Edits to a minibinder against a Phaeodactylibacter DUF4348 protein

The target is a DUF4348 domain-containing protein from Phaeodactylibacter.

Target sequence: MNRFLLLVLLAIGSISCGTDQSADTSTGKEGQARPYQEFAAFYDRFHQDSAFQMERILFPLPGLPREADSALIASGLYRWTPDTWTLQHPLNLESSNFKRELIPVSKDLIIEKLVQPEYNLQIERRFSRLEDGWYLIYYAGLNNIPRPR

Starting binder sequence: ESVIRILIKLDDYLSERPSSGSSSKGRKRLLEELKQKLKNMMKNGEPSEEDIKQVLDMLEIMFQDDPDFRDYISEFRRVLKEAQ

Predicted complex (target, then binder):
């Protein structure tokens, strides 16, 4: 089991979850907490079940290969296909210098970055909640951290 | 002794993989650091399991979308476990 994933879920749990059966819970709070709880279950299954992983990637998948040059990055045209996809498995970040950042842009969009700042490197994934659940919608392999403009 | 011979094979494998001409500067530096750490472990003669694990876990992150490397490191971990 990925202990780092569990720790991230606890950190995100600063969203005050009411006990179940609370009728006085505001609709806004309930709506925001449920997608994140669904994301955690999706995330675990995504990395443990290869068939599920392939079903929950929107191919052709936007992103970057590892070591993309500046022209390819600027183009925005790179796409992963089922033929170029390598199945993703749990990573052990505990023994590495990569730090996982989960950035909940909205209830339906979470950006994950694995960042190694000493060497100016990152890996990025983006996940989006659609009608029938969560999907991987972007994957950039190991590249330099983009400079802000 | 047996562990050292296995680490030499890993070092050879990493040296034989061509770096692309477009490799990022940070990636090249990190890979060179990992290679140097591997060489230091081989020179010292008794590498710790924790140091070996750290190198392998970093390589898996760096090469997670390279299927040839995925297969190689899986076999490498298996051989290492049998040597211990």
């Amino acid at each position: 089991m990925n202990r780092f994933l569990l720790l991230v879920l606890l950190a995100i749990g600063s969203i005050s979850c009411g006990t179940d059966q609370s009728a006085d819970t505001s609709t806004g709070k309930e709506g925001q907490a449920r997608p994140y709880q669904e994301f955690a279950a999706f995330y675990d299954r995504f990395h443990q079940d290869s068939a599920f992983q392939m079903e929950r990637i929107l191919f052709p998948l936007p992103g970057l290969p590892r070591e993309a040059d500046s022209a390819l990055i600027a183009s925005g045209l790179y796409r992963w296909t089922p033929d170029t996809w390598t199945l993703q498995h749990p990573l052990n970040l505990e023994s590495s210098n990569f730090k996982r950042e989960l950035i909940p842009v909205s209830k339906d969009l979470i950006i994950e970055k694995l960042v190694q700042p000493e060497y100016n490197l990152q890996i990025e994934r983006r996940f989006s909640r659609l009608e029938d659940g969560w999907y991987l919608i972007y994957y950039a392999g190991l590249n330099n951290i983009p400079r802000p403009r | 002794e047996s562990v050292i011979r296995i680490l030499i094979k890993l070092d050879d494998y990493l040296s034989e993989r061509p770096s692309s001409g477009s490799s990022s500067k940070g990636r090249k530096r990190l890979l060179e650091e990992l290679k140097q750490k591997l060489k230091n472990m081989m020179k010292n003669g008794e590498p710790s399991e924790e140091d070996i694990k750290q190198v392998l876990d970093m390589l898996e992150i760096m090469f997670q979308d390279d299927p040839d490397f995925r297969d190689y490191i899986s076999e490498f971990r298996r051989v290492l476990k049998e040597a211990q």

All structures and all gains or losses in binding are computed predictions, unconfirmed by experiment.

The first variant, S23K/S24I, comes out behind the starting design in the prediction, so the start remains the reference. In this binder loop, S23 grazes target E67 and S24 hydrogen-bonds to target N144. Afterwards K23 bonds to N144 through its backbone and I24 rests against E67. A hydrocarbon beside a carboxylate may be a poor exchange for the serine's polar contact.

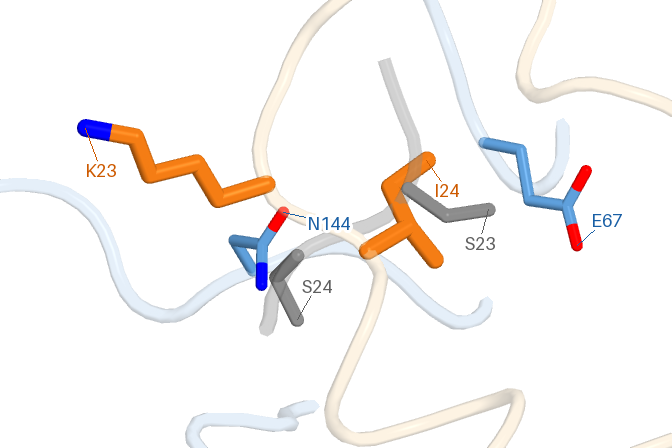
S23K/S24I near target E67 and N144, with the old binder overlaid on the new pose, old side chains in gray, new ones in orange and target residues in blue. Throughout, dashed lines are the polar contacts of just the one model drawn; the text counts only contacts that most of the models share.

R29K/M62Q is a far poorer predicted binder. In the reference, R29 on binder helix 2 lies against target Y119 and bonds to the target backbone at E118, while M62 on helix 3 meets target L142. The variant cannot be placed reliably. A polar amide may suit that leucine badly, but the edits cannot be separated.

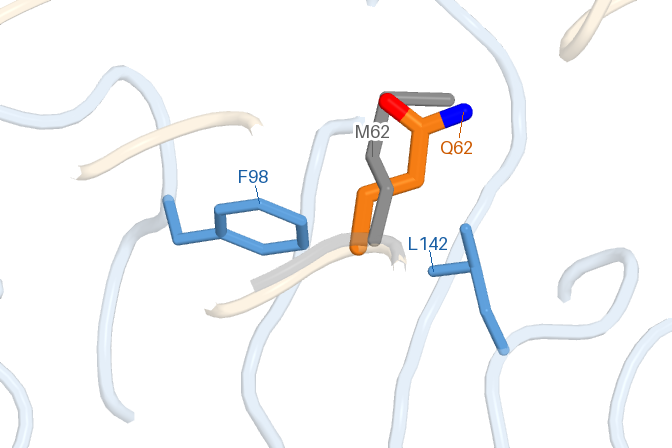
M62Q with target F98 and L142.

With D65Y/R70Q, predicted binding is much weaker. Binder loop residue D65 ordinarily forms a salt bridge with target R66, sits against W80 and Y139, and hydrogen-bonds to Y139 and, through its backbone, T86. R70 on binder helix 4 bonds to target H89 and the L87 backbone. No dependable pose emerges, possibly because a bulky, neutral tyrosine cannot reproduce the aspartate's network.

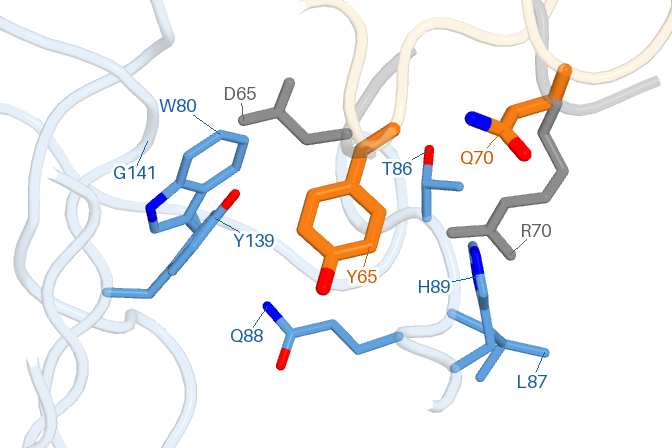
D65Y/R70Q with target W80, T86, L87, H89 and Y139.

S22K/L30H is predicted to be harmful. Binder loop position 22 only skims the target with either side chain. On helix 2, L30 lies against target Y119 and L121, whereas H30 keeps Y119 but trades L121 for F98, which binder M58 then loses. The more polar histidine probably fits this hydrophobic patch less well.

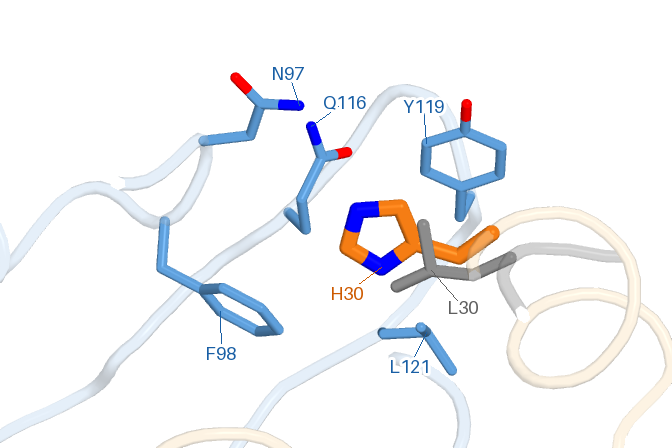
L30H with target F98, Y119 and L121.

Q64M/R70Q comes out ahead in the prediction and becomes the reference. Binder loop residue Q64 makes only glancing contacts, but M64 settles against target Q88, L91, I123, R125 and Y139. Binder Q70 gives up the arginine's hydrogen bonds. A flexible, nonpolar side chain filling this partly hydrophobic pocket is the likelier source of the gain, although it is not tested alone. That R70Q is tolerated here also points to D65Y as the main liability earlier.

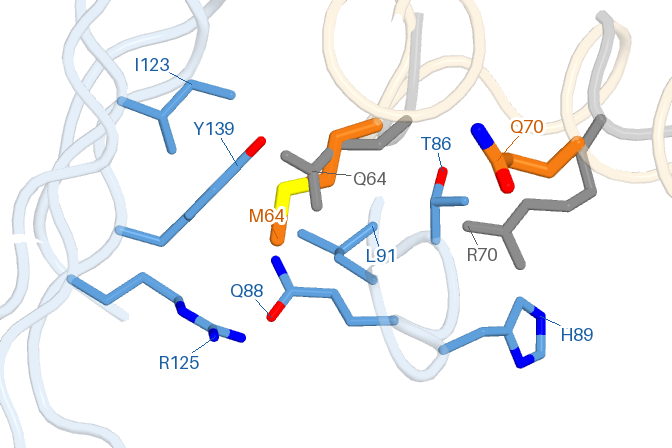
Q64M/R70Q with target Q88, H89, L91, I123, R125 and Y139.

Predicted binding is weaker for R29L/E60Q/D65N than for this reference. Binder L29 still touches target Y119 but loses the bond to E118, while Q60 on binder helix 3 gains contact with target L91 and a bond to the P90 backbone. Binder N65 preserves the aspartate's contacts except the salt bridge to target R66, which suggests that the charge itself matters.

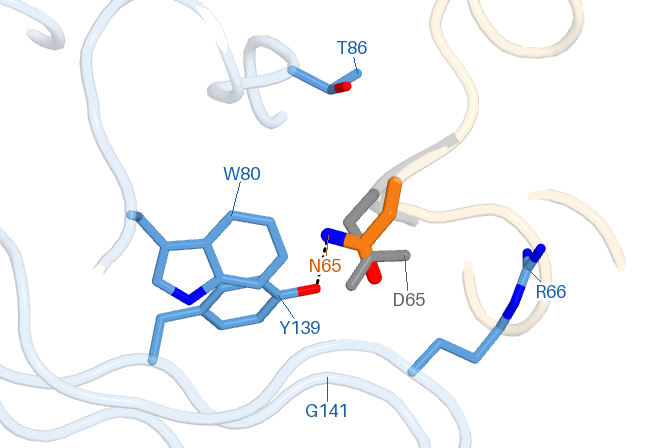
D65N with target R66, W80, T86 and Y139.

R29W/I61N/Q70K falls far behind in the prediction. In the reference, I61 on binder helix 3 sits among target L91, L93 and F98, binder R29 lies on target Y119, and binder Q70 is peripheral. The variant's placement is too uncertain to read contacts from. Burying a polar asparagine in a hydrophobic cluster is one plausible cause.

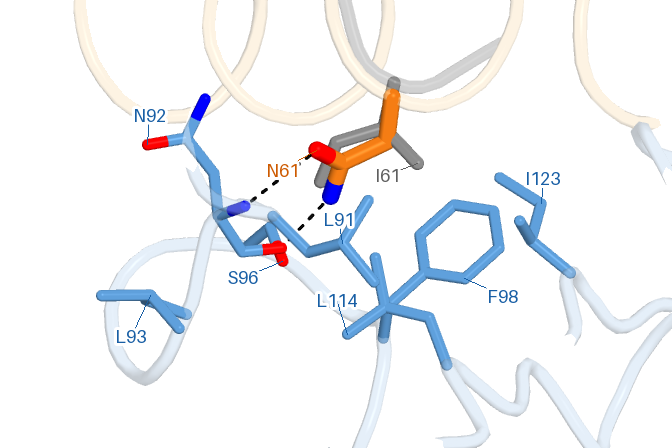
I61N with target L91, L93 and F98.

E60K/I61L is predicted to be strongly harmful. Binder K60, like the glutamate, hardly reaches the target, and L61 retains target L91, L93 and F98. Elsewhere, hydrogen bonds disappear between binder S23 and target E67 and between binder D65 and target Y139. Leucine's different branching may shift how the helix sits, but the local contacts do not explain so large a drop.

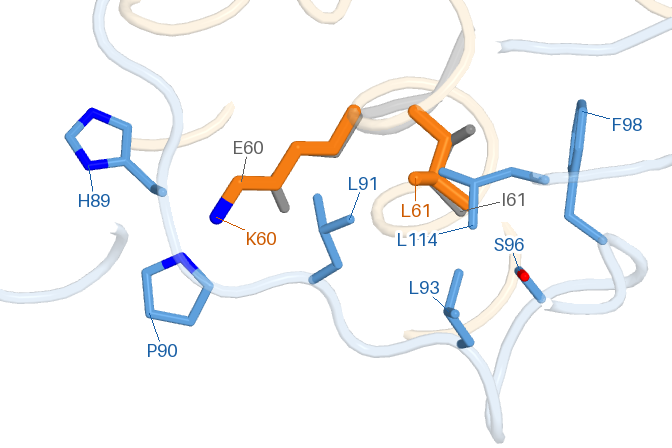
E60K/I61L with target H89, P90, L91, L93 and F98.

R27L/M64R/D65Q is a poorer predicted binder. On binder helix 2, L27 loses the arginine's salt bridge with target E67 and its contact with L142. Binder R64 gains a bond to the target backbone at H89, but leaves I123 and Y139 and brings positive charge close to R125. Binder Q65 lacks the salt bridge to target R66. Any of these changes in charge could contribute.

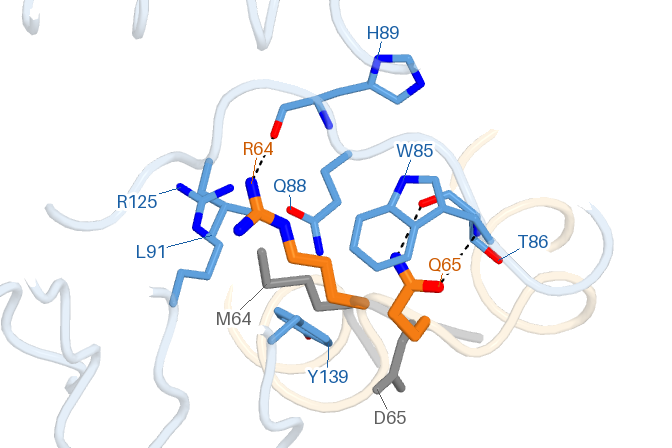
M64R/D65Q with target T86, Q88, H89, L91, R125 and Y139.

S22A/L30H/I61L also weakens predicted binding. Binder A22 makes no lasting contact, H30 touches target Y119 as the leucine did, and binder L61 loses target L91. Binder M58 again parts from target F98, as in the earlier L30H variant, and binder D65 again loses its bond to target Y139, as in the earlier I61L variant. The repetition suggests that each of those edits disturbs a neighbouring contact.

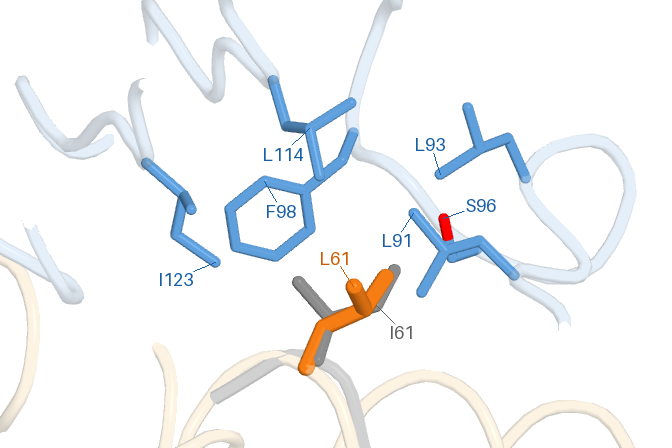
I61L with target L91, L93, F98 and I123.

For L30S/E60Y, predicted binding is far weaker. Binder S30 stays against target Y119 and bonds to its backbone, and binder Y60 reaches target H89 and L91. However, the binder loop at S23 and S24 loses its hydrogen bonds to target E67 and N144. The new contacts apparently fail to compensate for a loosened loop and the missing hydrophobic bulk of leucine.

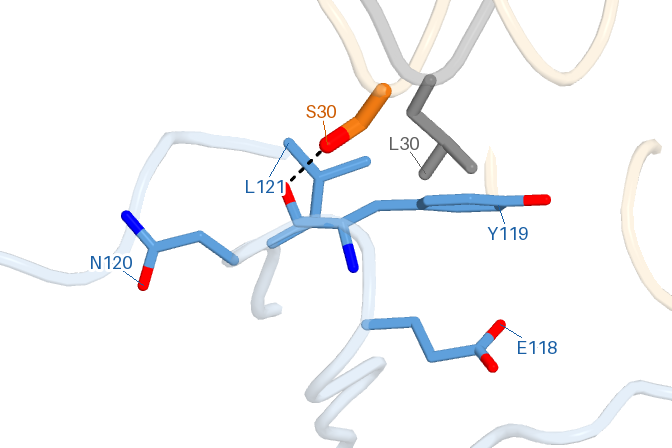
L30S with target E118, Y119, N120 and L121, with the old binder overlaid on the new pose.

K53Y/D66F comes out behind in the prediction. K53 on binder helix 3 hydrogen-bonds to target S95, which the tyrosine merely brushes. In the binder loop, F66 still lies against target R66 but cannot form the aspartate's salt bridge, and nearby binder M64 loses target Y139. Aromatic bulk seems a poor substitute for these polar interactions.

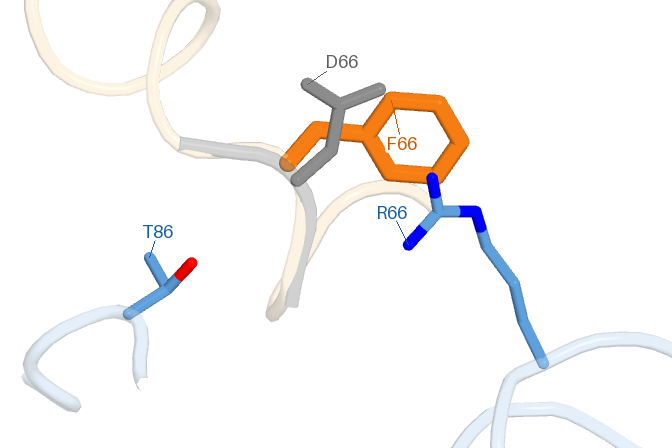
Binder edit D66F with target R66 and T86.

S23K/E60K/M64A is a much poorer predicted binder. Binder A64 touches only target F98, giving up the pocket that methionine fills. Binder K23 loses the serine's hydrogen bonds to target E67, binder K60 remains marginal, and contacts made by binder R27, K53 and M58 also lapse. The pattern suggests a shifted binder and is consistent with M64 acting as an anchor.

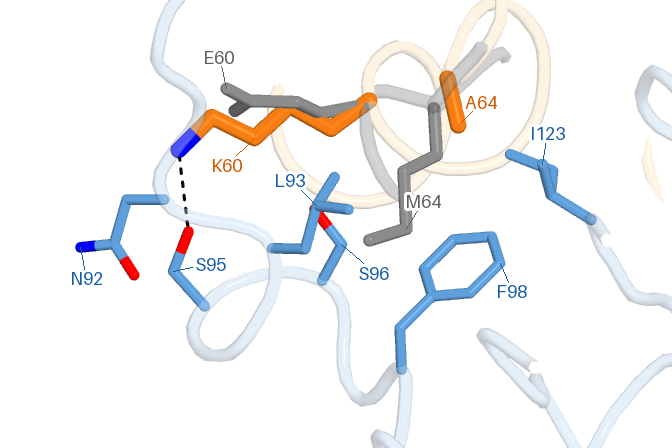
E60K/M64A with target S95, F98 and I123, with the old binder overlaid on the new pose.

R27T/I61V is predicted to be helpful, and both edits join Q64M/R70Q in the reference. Binder T27 replaces the salt bridge to target E67 with a hydrogen bond and removes a positive charge near target R66. The smaller binder V61 keeps target L91 and F98 but releases L93. Binder D57 and F63 gain contact with target S96 and R66, respectively, although binder M58 and M64 lose some packing. Reduced repulsion, a better-seated helix 3, or both may be responsible.

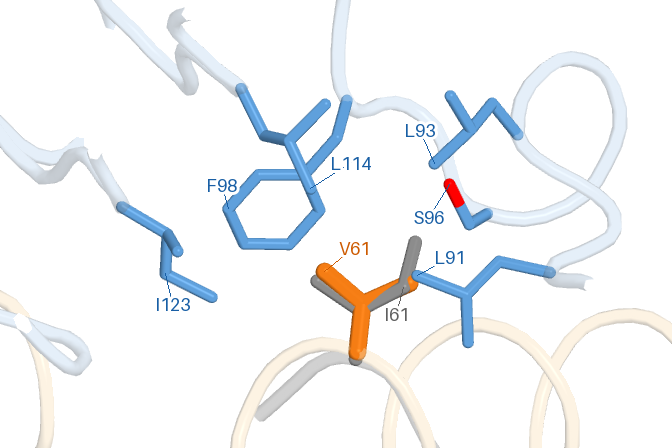
I61V with target L91, L93, S96 and F98.

E33W/D65K lands far behind the updated reference in the prediction. E33 on binder helix 2 only grazes target Y119 beforehand, whereas binder D65 is paired with target R66. The variant has no trustworthy pose. Lysine would turn that attraction into repulsion, a likely explanation, though the tryptophan may contribute.

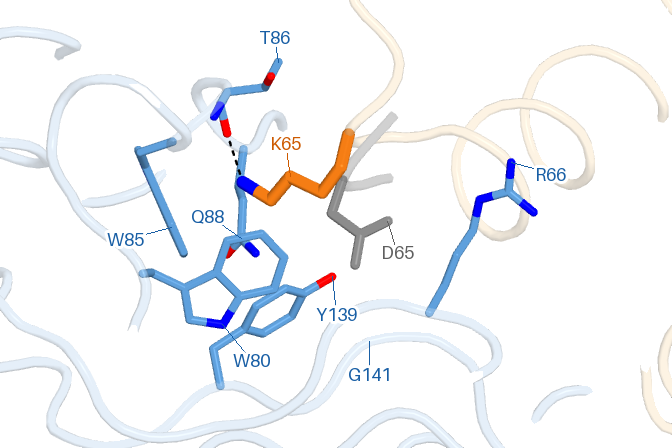
D65K with target R66, W80, T86 and Y139.

K53F/Q70N gives weaker predicted binding. Binder F53 loses the lysine's hydrogen bond to target S95 and finds no stable partner, while binder position 70 remains at the fringe. Together with the K53Y variant, this suggests that a long hydrogen-bond donor suits position 53 better than a ring.

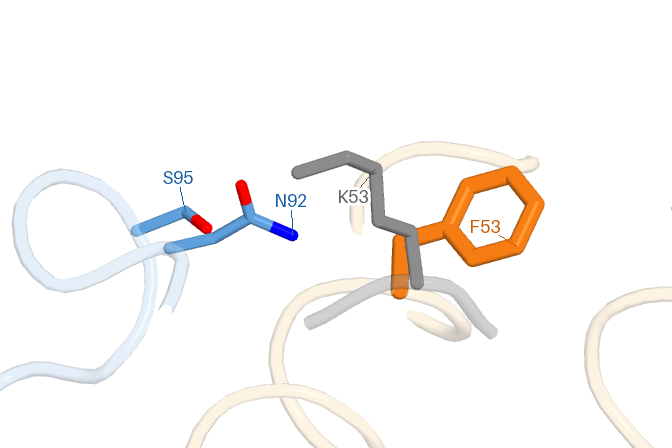
K53F with target N92 and S95.

M62F/D65F is predicted to be very harmful. In the reference, binder M62 fits against target F98 and L142, and binder D65 holds its polar network around target R66 and Y139. The variant cannot be positioned with confidence. As with D65Y, a ring replaces the charged group, so the effect of the stiffer side chain at 62 remains unresolved.

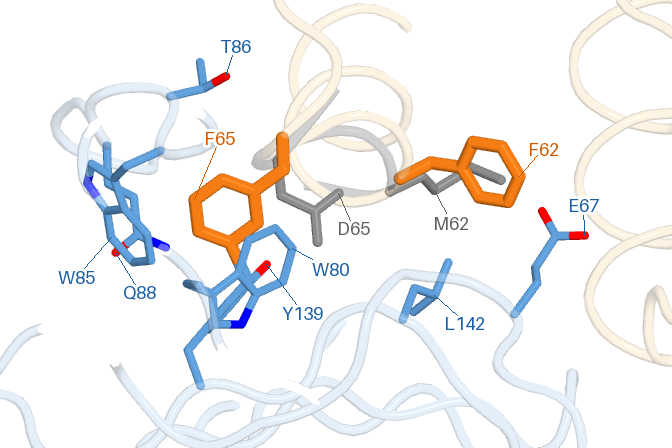
M62F/D65F with target W80, T86, Y139 and L142.

R29F/E33M/F63W is a better predicted binder, and all three edits enter the reference. Binder F29 lies on target Y119 as the arginine did, and binder M33 stays at the edge of that ring. On helix 3, W63 keeps the contact with target R66. Binder D65 gains packing against R66, while binder T27 loses its hydrogen bond to target E67. Aromatic faces may suit the tyrosine and arginine, but the contacts change too little to identify a cause.

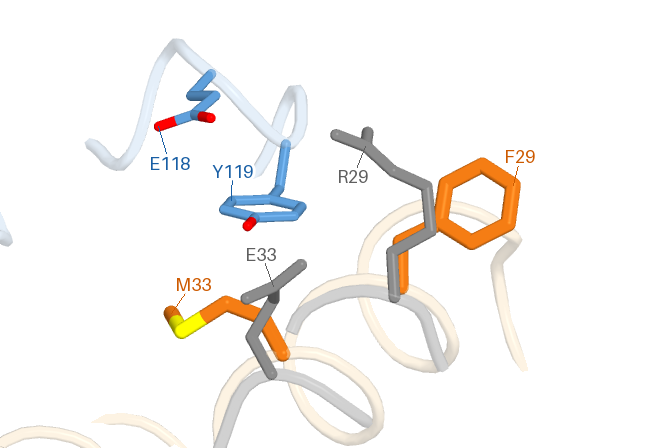
R29F/E33M with target E118 and Y119.

With G26N/W63Y/D66S, predicted binding is far weaker, and the reference stands. On binder helix 2, N26 adds hydrogen bonds to target N144 and the Y119 backbone and presses against L121, but binder L30 loses target F98 and L121. Binder Y63 still meets target R66, whereas binder S66 forfeits the salt bridge to it. Crowding where glycine left room and loss of the negative charge are both plausible costs.

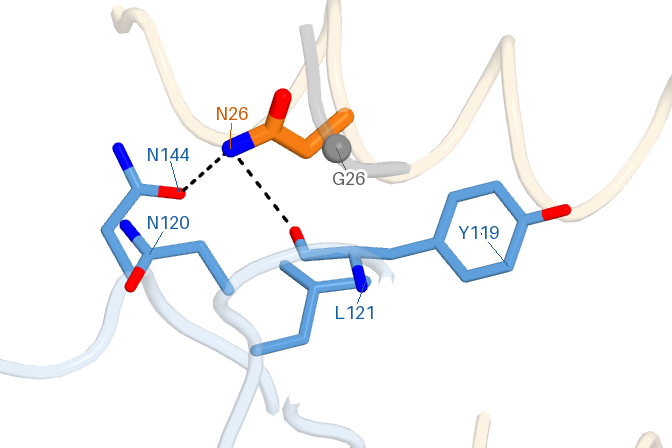
G26N with target Y119, N120, L121 and N144.

The best design overall is R27T/R29F/E33M/I61V/F63W/Q64M/R70Q, which comes out far ahead of the start in the prediction and has a confidently modelled interface.

Final binder sequence: ESVIRILIKLDDYLSERPSSGSSSKGTKFLLEMLKQKLKNMMKNGEPSEEDIKQVLDMLEVMWMDDPDFQDYISEFRRVLKEAQ

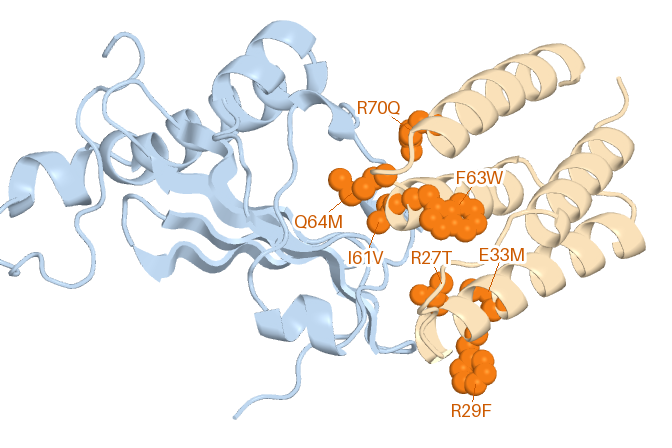
The whole final complex, with the target in pale blue, the binder in pale orange and side chains that differ from the start as orange spheres.

The predictions favor a binder that combines hydrophobic packing with negative charge around target R66, although every variant carries several edits and preferences at single positions are inferred. Binder positions 64 to 66 appear central. Position 64 is best served by a long nonpolar side chain, such as methionine, reaching target L91, I123 and Y139. Aspartates at binder 65 and 66 pair with target R66, and binder W63 lies against the same arginine. Every variant that replaces either aspartate is a poorer predicted binder, even with the similarly shaped asparagine at 65.

Around this centre, the predictions favor binder leucine at 30, a compact branched valine at 61 and methionine at 62, which together cover target L91, F98, Y119, L121 and L142. Binder K53 and the unedited D57 supply hydrogen bonds near target S95. A neutral threonine at binder 27 and an aromatic ring at 29 accompany predicted gains, and the arginine at 70 appears dispensable. The predictions disfavor polar replacements at binder 30, 61 and 62, leucine at 61, rings at 53, 65 and 66, truncation at 64, and positive charge at 64 or 65. They also disfavor variants that add hydrogen bonds at 26 or 60 while giving up established packing or salt bridges.